The starting design was a 122-residue nanobody, modelled against a crustacean hexosyltransferase, possibly just one domain of it.

Target sequence: MEVRVLCWVMTQPKNHESKARHIKATWGRRCNILLFMSSVNDSSLPAIALPVGEGREHLWEKTREAFRYIYQRHFQDADWFFKADDDT

Starting nanobody: QVQLVESGGGSVQPGGSLRLSCVVSGYTDSVIYIGWFRQVPGKGLEWVSGIETGDGYTYYADSVKGRFTISQDNAKNTVYLQMNSLKPEDTAMYYCAAFAEVGGYFGLRRYWGKGTQVTVSS

This is the structural model for those sequences.
Amino acid sequence: MEVRVLCWVMTQPKNHESKARHIKATWGRRCNILLFMSSVNDSSLPAIALPVGEGREHLWEKTREAFRYIYQRHFQDADWFFKADDDT
Amino acid sequence: QVQLVESGGGSVQPGGSLRLSCVVSGYTDSVIYIGWFRQVPGKGLEWVSGIETGDGYTYYADSVKGRFTISQDNAKNTVYLQMNSLKPEDTAMYYCAAFAEVGGYFGLRRYWGKGTQVTVSS
């Protein structure tokens, strides 16, 4: 039985074309499902627009909304779930 | 490792109430999120409700808001789903499900319970 891995990467719009794209092209290829959590949608990554603002004061809310999204929509899609930041 | 055991299912008439329990054992401190899914035969799994175990923050599907309440008792390692104003469409197998932290890179593993049947019929 193959172990399925979902990775989600916390990112922001200014980092989509630099840090997020790099992750997708490198270690992100090892994830069965790769999602980027942002404040704007970008279907090419893909990036998911979470209902929170950008900035350090919203970081905790953004993490909470990412967990909620993963739990509600992807819980049955993978066996292991890994969180990363876009500067990894 | 984490184990989840559901109980409290049964048969009830429309308008009735049931309280489901999910007892968590094993590495309970690693569990960060617990919730409920349900499955009606012939349909896929539907997310119902969830709770963040650290601060008690709760979430509900629109179909159950105002009727169901999720809560936790950390002393008993138990999560409850109080189901009021039950309808025939709430008939399903209810599963407790959890995320638990593993490893140093914020890795999560998912766990499922065995399920408990809820039947709402006249």
């Amino acid at each position: 039985m193959e172990v399925r891995v979902l990775c989600w990467v916390m990112t922001q719009p200014k980092n989509h074309e630099s840090k997020a794209r790099h992750i997708k092209a490198t270690w992100g290829r090892r994830c069965n499902i790769l999602l980027f959590m942002s404040s704007v949608n970008d279907s090419s990554l893909p990036a998911i627009a979470l209902p929170v603002g950008e900035g350090r004061e919203h970081l905790w809310e953004k993490t909470r909304e990412a967990f909620r999204y993963i739990y509600q929509r992807h819980f049955q899609d993978a066996d292991w779930f890994f969180k990363a930041d876009d500067d990894t | 490792q984490v184990q989840l055991v559901e109980s409290g299912g049964g048969s009830v008439q429309p308008g009735g109430s049931l309280r489901l329990s999910c007892v968590v054992s094993g590495y309970t401190d690693s569990v960060i999120y617990i919730g409920w899914f349900r499955q009606v035969p012939g349909k896929g799994l539907e997310w119902v409700s969830g709770i963040e175990t650290g601060d008690g923050y709760t979430y509900y599907a629109d179909s159950v808001k105002g009727r169901f309440t999720i809560s936790q008792d950390n002393a008993k390692n138990t999560v409850y789903l109080q189901m009021n104003s039950l309808k025939p469409e709430d008939t399903a197998m209810y599963y407790c499900a959890a995320f638990a932290e593993v490893g140093g890179y914020f890795g999560l593993r998912r766990y499922w319970g065995k399920g408990t049947q809820v039947t709402v019929s006249s």

Residues are numbered sequentially along each chain, not by an antibody scheme. The nanobody's CDR1, CDR2 and framework lay along a target helix bearing Arg64, Phe67, Arg68 and Tyr71. Its framework and CDR3 met the target's Phe75 in the following loop, and CDR3 reached the strand carrying Trp80 and Phe81. All structures here were computed, and each change in binding reflects how a structure prediction model scored that variant's interface, not a measurement.

## Step 1: G35S and Y105F

The backbone of Gly35, in CDR1, hydrogen-bonded to the target's Tyr71, while Tyr105 in CDR3 grazed target Lys83. The double mutant ranked lower than the start. Ser35 held no steady contact, although Phe105 met target Phe82 and the binder's Phe106 gained a backbone hydrogen bond to Lys83. Either mutation could have been responsible.

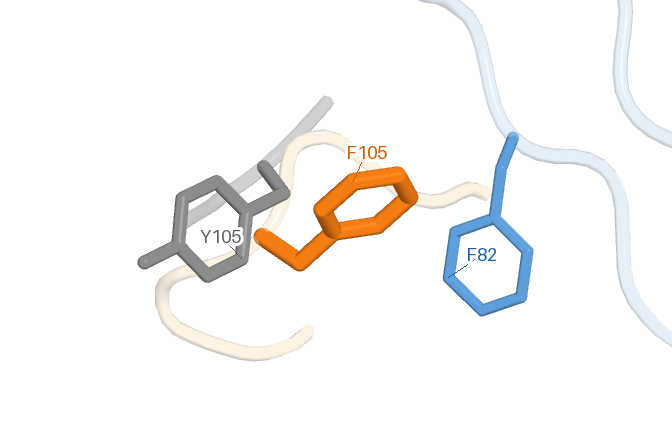
Y105F beside target Phe82, with the old side chain gray, the new one orange and target residues blue. The close-ups each come from a single predicted structure, whose polar contacts are dashed; the discussion ignores those that don't recur across predictions.

## Step 2: G35A and V102A

Gly35, the partner of target Tyr71, became alanine, as did CDR3's Val102, which rested on target Trp80. This pair was inferior by the score. Ala35 had no lasting contact, while Ala102 still reached Trp80. The lost hydrogen bond or the smaller hydrophobic surface at 102 may have mattered.

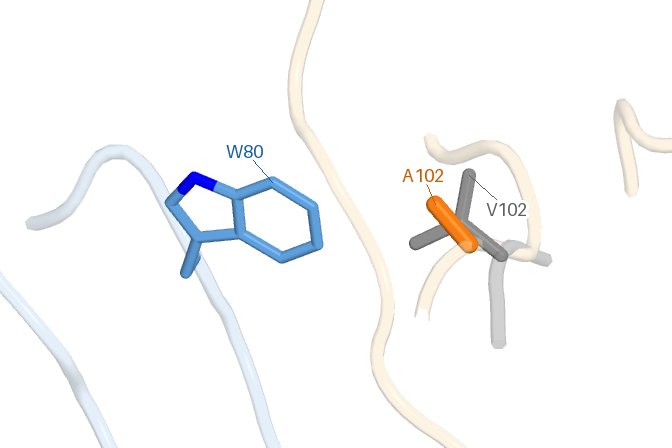
V102A beside target Trp80.

## Step 3: G35W and Y57W

Tryptophan replaced both Gly35, next to target Tyr71, and CDR2's Tyr57, which lay against target Arg64. The change was predicted to be severely damaging. No reliable binding arrangement emerged. A large ring in glycine's place could plausibly crowd the interface, but Y57W may also have contributed.

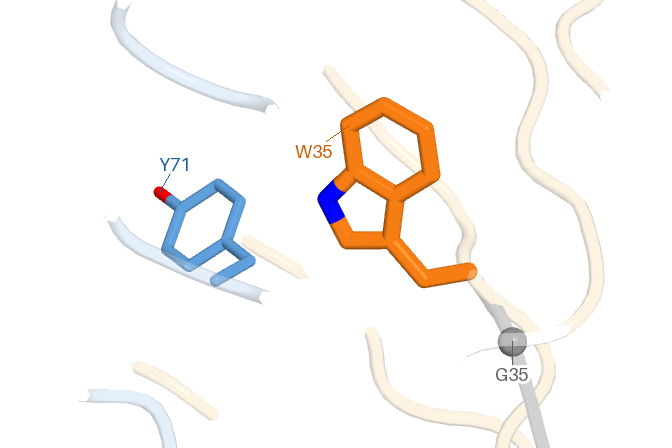
G35W with target Tyr71.

## Step 4: G35L and D55E

Here Gly35, bonded to target Tyr71, changed along with CDR2's Asp55, which formed a salt bridge with target Arg64. The pair was predicted to be tolerated, with no real gain, so the start remained the current lead. Leu35 nestled against target Tyr71 and Phe75, while Glu55 lost the bridge. New hydrophobic contact may have offset that loss.

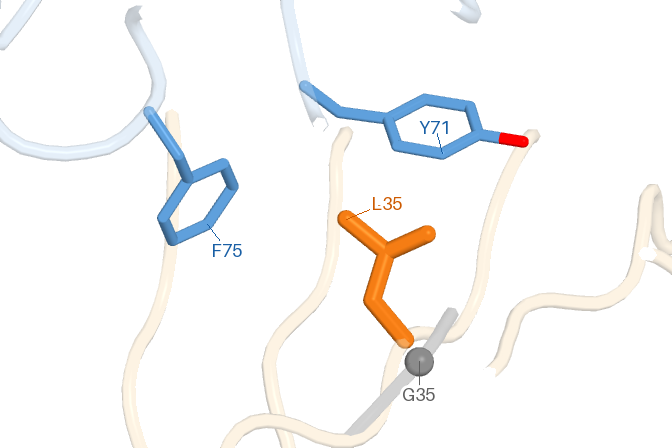
G35L with target Tyr71 and Phe75.

## Step 5: F99L

Phe99 in CDR3 sat among the target's Tyr71, Phe75 and Phe81. With leucine there, the design ranked higher and became the current lead. Leu99 kept Phe75 and Phe81 but let go of Tyr71, and the binder's Tyr59 left target Arg64. Lost contacts do not explain a gain; perhaps a smaller, branched side chain fitted the aromatic cluster more comfortably.

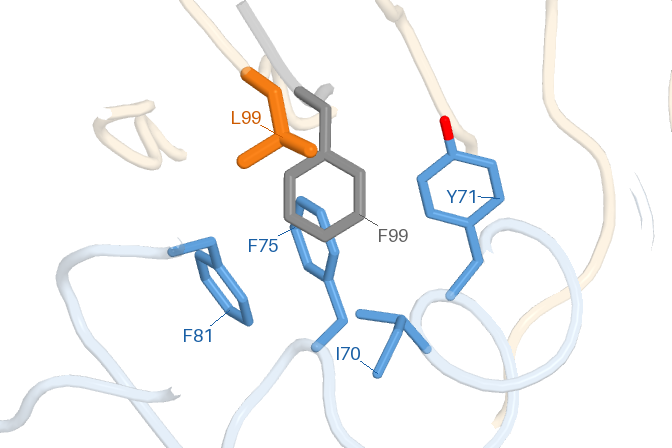
F99L among target Ile70, Tyr71, Phe75 and Phe81.

## Step 6: D55F

Phenylalanine replaced Asp55, the salt-bridge partner of target Arg64. The variant ranked far below the current lead. Phe55 found no steady partner, and the binder's Glu52 also lost its bridge to Arg64. Binder Trp47 and Tyr60 parted from target Arg68, although Ile32 gained target Phe67. Since step 4 had lost the position 55 bridge without a net penalty, the wider disruption from an uncharged ring seemed the likelier cause.

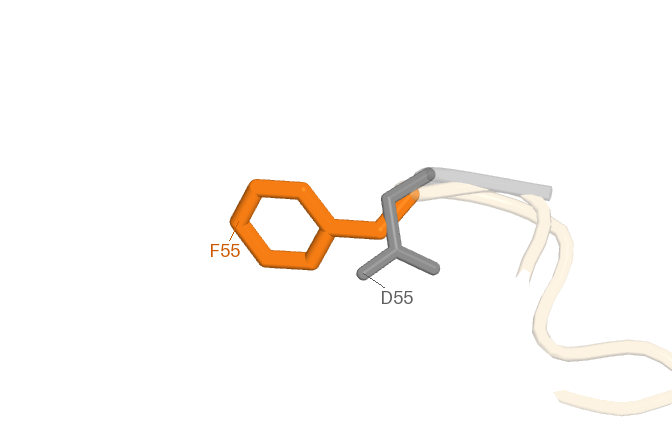
D55F, with the old binder laid onto the new pose and no target residue close enough to draw.

## Step 7: R110T

Arg110 in CDR3 formed a salt bridge with target Asp79, hydrogen-bonded to the backbone of Phe75, Ala78 and Asp79, and touched Phe75 and Phe81. Threonine was predicted to be damaging. It kept those rings and the Asp79 backbone, but lost the salt bridge and the other backbone bonds. Arginine's reach and charge probably suited this loop.

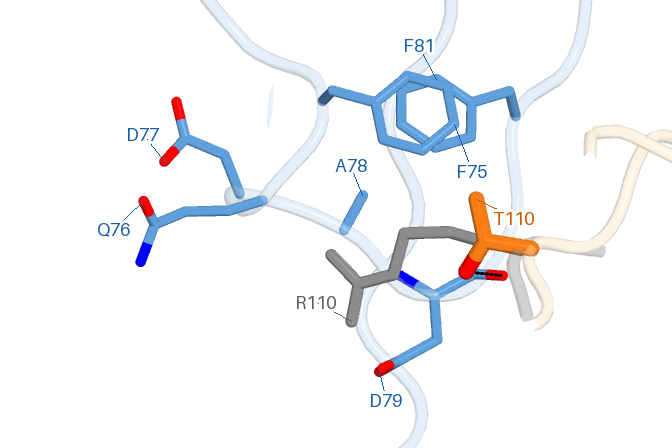
R110T with target Phe75, Gln76, Asp77, Ala78, Asp79 and Phe81.

## Step 8: E52D and R109W

Glu52 in CDR2 paired with target Arg64, and Arg109 in CDR3 leaned on target Trp80. Mutating both gave a design that was far inferior by the score. The model could not place it with confidence, leaving open whether the shorter acid or the bulky ring did the harm.

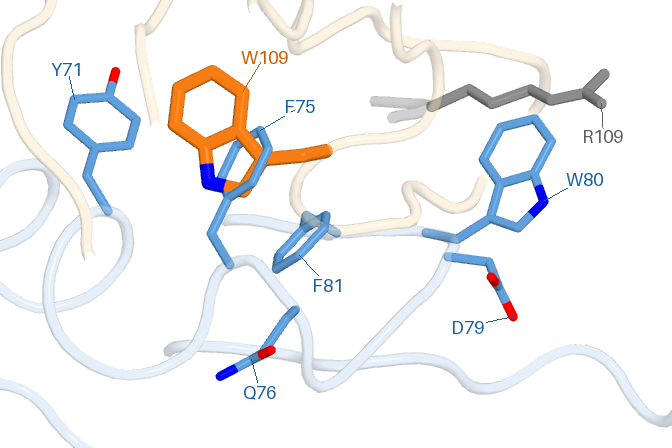
R109W, laid onto the earlier design's pose, with target Tyr71, Phe75, Gln76, Asp79, Trp80 and Phe81.

## Step 9: L99S and R109L

Leu99 touched target Phe75 and Phe81, and Arg109 touched target Trp80. Their joint replacement ranked much lower. The nanobody shifted: Ser99 hydrogen-bonded to target Tyr71, Leu109 moved onto Tyr71 and Phe75, and the binder's Asp62 formed a salt bridge with target Arg68. These contacts apparently could not replace the original hydrophobic fit, though neither mutation could be blamed alone.

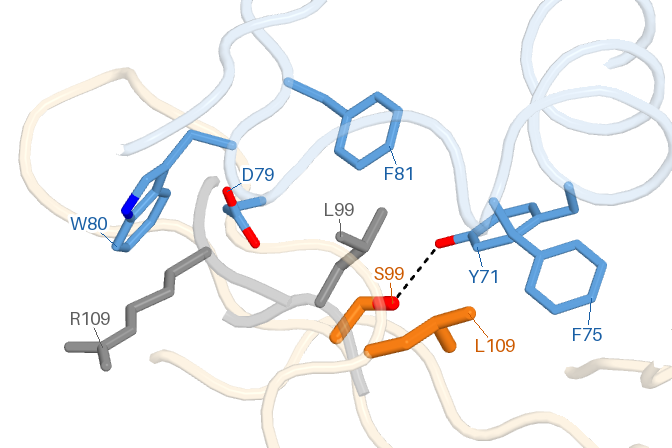
L99S and R109L with target Tyr71, Phe75, Asp79, Trp80 and Phe81.

## Step 10: L99A

Leu99, lodged against target Phe75 and Phe81, was trimmed to alanine. By the score, the result was inferior to the current lead. Ala99 reached only Phe75, and despite gains elsewhere, binder Arg110 lost target Phe81 while Trp47 and Tyr60 lost target Arg68. A methyl group was probably too small to fill the space.

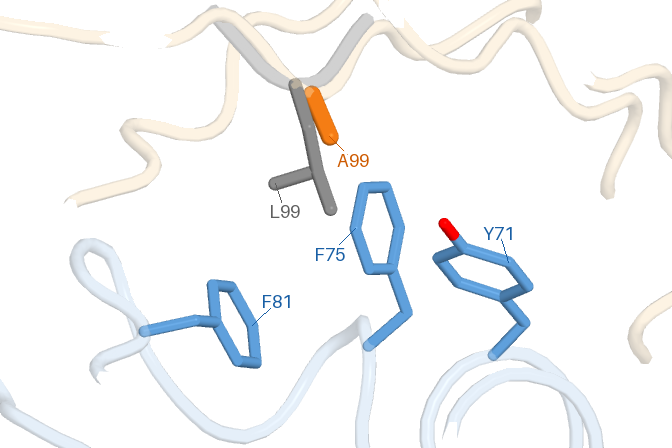
L99A with target Tyr71, Phe75 and Phe81.

## Step 11: A97E

Ala97, at the base of CDR3, lay against target Phe75. Glutamate there was predicted to be highly damaging, and the complex had no dependable pose. Pushing a larger, charged side chain into a close hydrophobic contact was the likely problem.

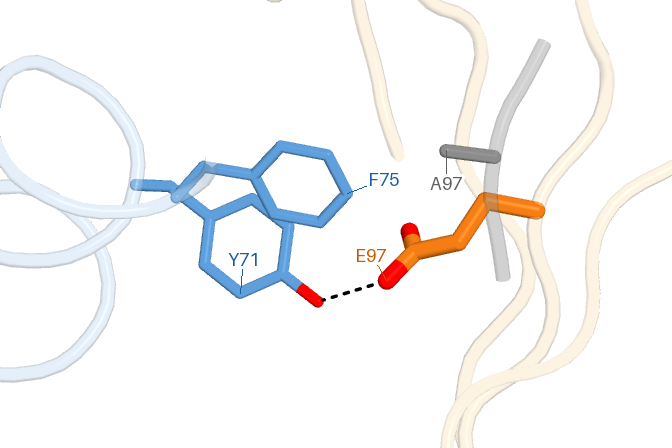
A97E with target Tyr71 and Phe75.

## Step 12: Y57D and F106H

Tyr57 rested on target Arg64, while CDR3's Phe106 only brushed target Phe82. This combination ranked far lower. Asp57 formed a salt bridge with target Arg68, His106 skimmed target Phe81 to Lys83, and binder Trp47 and Tyr60 lost Arg68. The new charge pair may have displaced more useful contacts, but the mutations were not tested separately.

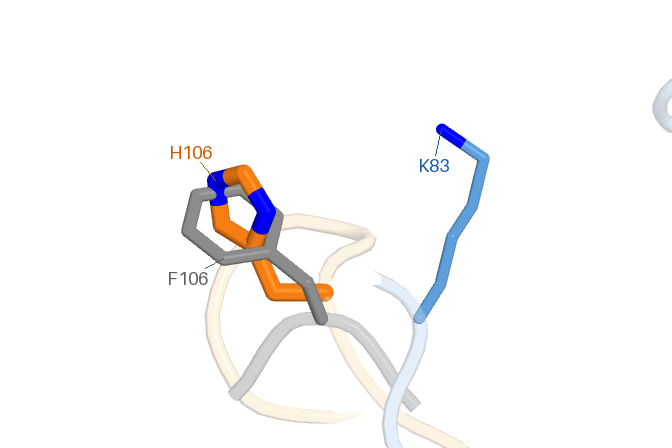
F106H near target Lys83, with the old binder laid onto the new pose.

## Step 13: V102I

Val102, in contact with target Trp80, was enlarged to isoleucine. The variant ranked level with the current lead and was not kept. Ile102 met the same ring, so the extra carbon apparently added little.

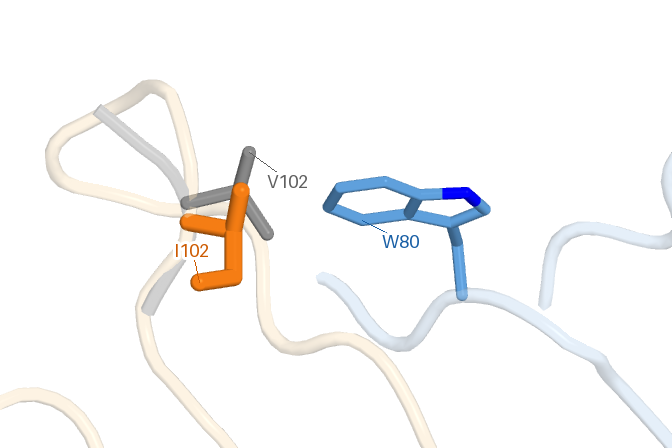
V102I beside target Trp80.

## Step 14: V102L

Leucine was next to replace Val102 against target Trp80. It was predicted to be tolerated, leaving the current lead unchanged. Leu102 stayed on Trp80, and binder Tyr59 regained target Arg64. The site seemed indifferent to the branching of a medium-sized hydrophobic residue.

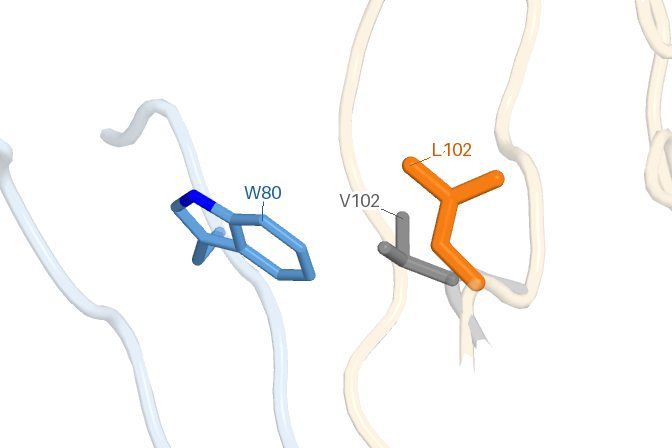
V102L beside target Trp80.

## Step 15: Y59F and L108F

Tyr59 in CDR2 lay against target Arg68 and Tyr71. Leu108 in CDR3 touched target Phe81 and shared a backbone hydrogen bond with it. The pair was predicted to be advantageous and joined F99L in the current lead. Phe59 added target Arg64, and Phe108 added target Trp8 and Phe67. Binder Glu52 gained a hydrogen bond to Tyr71 and Ile32 met Phe67, while Arg110 lost some packing. Fuller coverage of the target's aromatic surface may explain the gain, but the credit could not be divided.

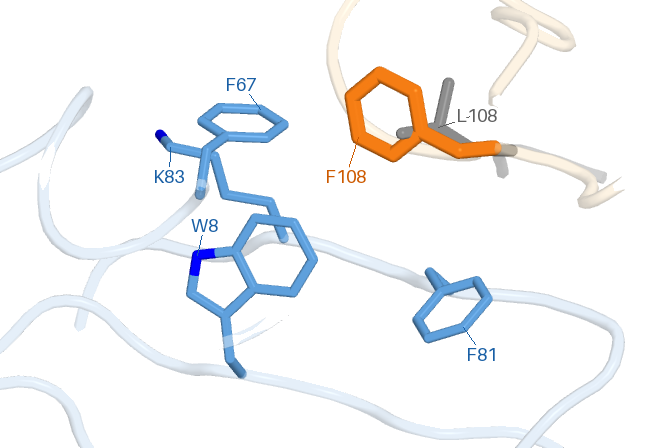
L108F with target Trp8, Phe67, Phe81 and Lys83.

## Step 16: L99M

Leu99 now touched target Phe67, Phe75 and Phe81. Methionine in its place ranked lower. It reached the same rings, but nearby contacts rearranged: binder Gly35 and Phe37 engaged target Tyr71, while Glu52 lost it and Phe59 lost target Arg64. The contacts gave no clear explanation, though a flexible, unbranched chain may have fitted less snugly.

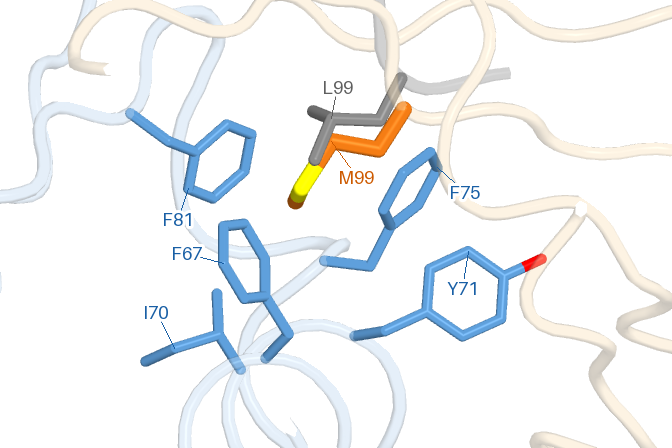
L99M among target Phe67, Ile70, Tyr71, Phe75 and Phe81.

## Step 17: L99D and V102I

Leu99, amid target Phe67, Phe75 and Phe81, was mutated together with Val102, beside target Trp80. The variant was greatly inferior by the score and yielded no trustworthy pose. V102I alone had been tolerated in an earlier lead, which pointed to the cost of burying aspartate among aromatic rings.

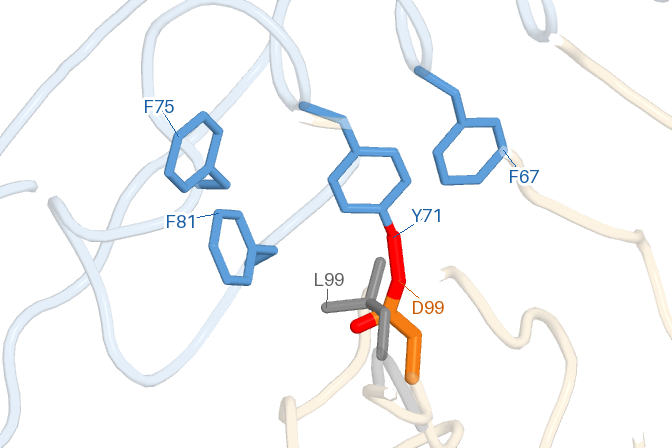
L99D with target Phe67, Tyr71, Phe75 and Phe81.

## The final design and what the target favored

The best design came from step 15 and carried Y59F, F99L and L108F. It ranked far higher than the start, with a moderately confident predicted interface.

Final nanobody: QVQLVESGGGSVQPGGSLRLSCVVSGYTDSVIYIGWFRQVPGKGLEWVSGIETGDGYTFYADSVKGRFTISQDNAKNTVYLQMNSLKPEDTAMYYCAALAEVGGYFGFRRYWGKGTQVTVSS

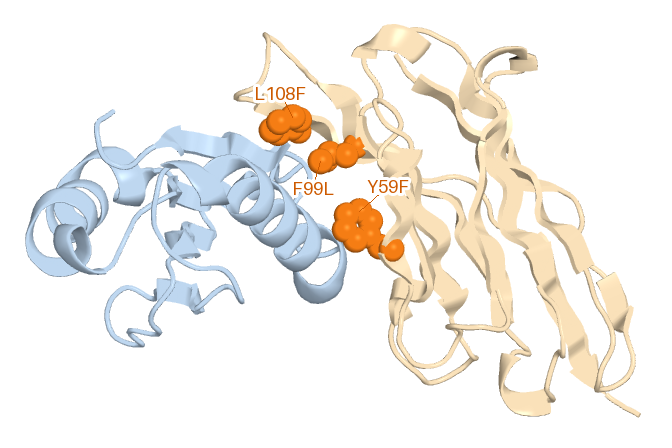
The final complex, with the target pale blue, the binder pale orange and side chains that differ from the start as orange spheres.

The predictions favored a well-fitted hydrophobic center against the target's Phe67, Tyr71, Phe75 and Phe81. At binder position 99, leucine outranked phenylalanine, methionine and alanine, and position 97 preferred alanine to glutamate. Phenylalanines at 59 and 108 were favored as a pair, covering the helix and reaching target Trp8. Against target Trp80, position 102 accepted valine, isoleucine or leucine.

Around that center, the predictions favored Arg110 for the target's Asp79 loop and supported keeping acids at 52 and 55 near target Arg64. Gly35, Tyr57 and Arg109 were sensible to retain, though they were only changed in pairs. The changes to avoid were charged or polar side chains at 97 and 99, an aromatic ring at 55, and a short, neutral replacement for Arg110.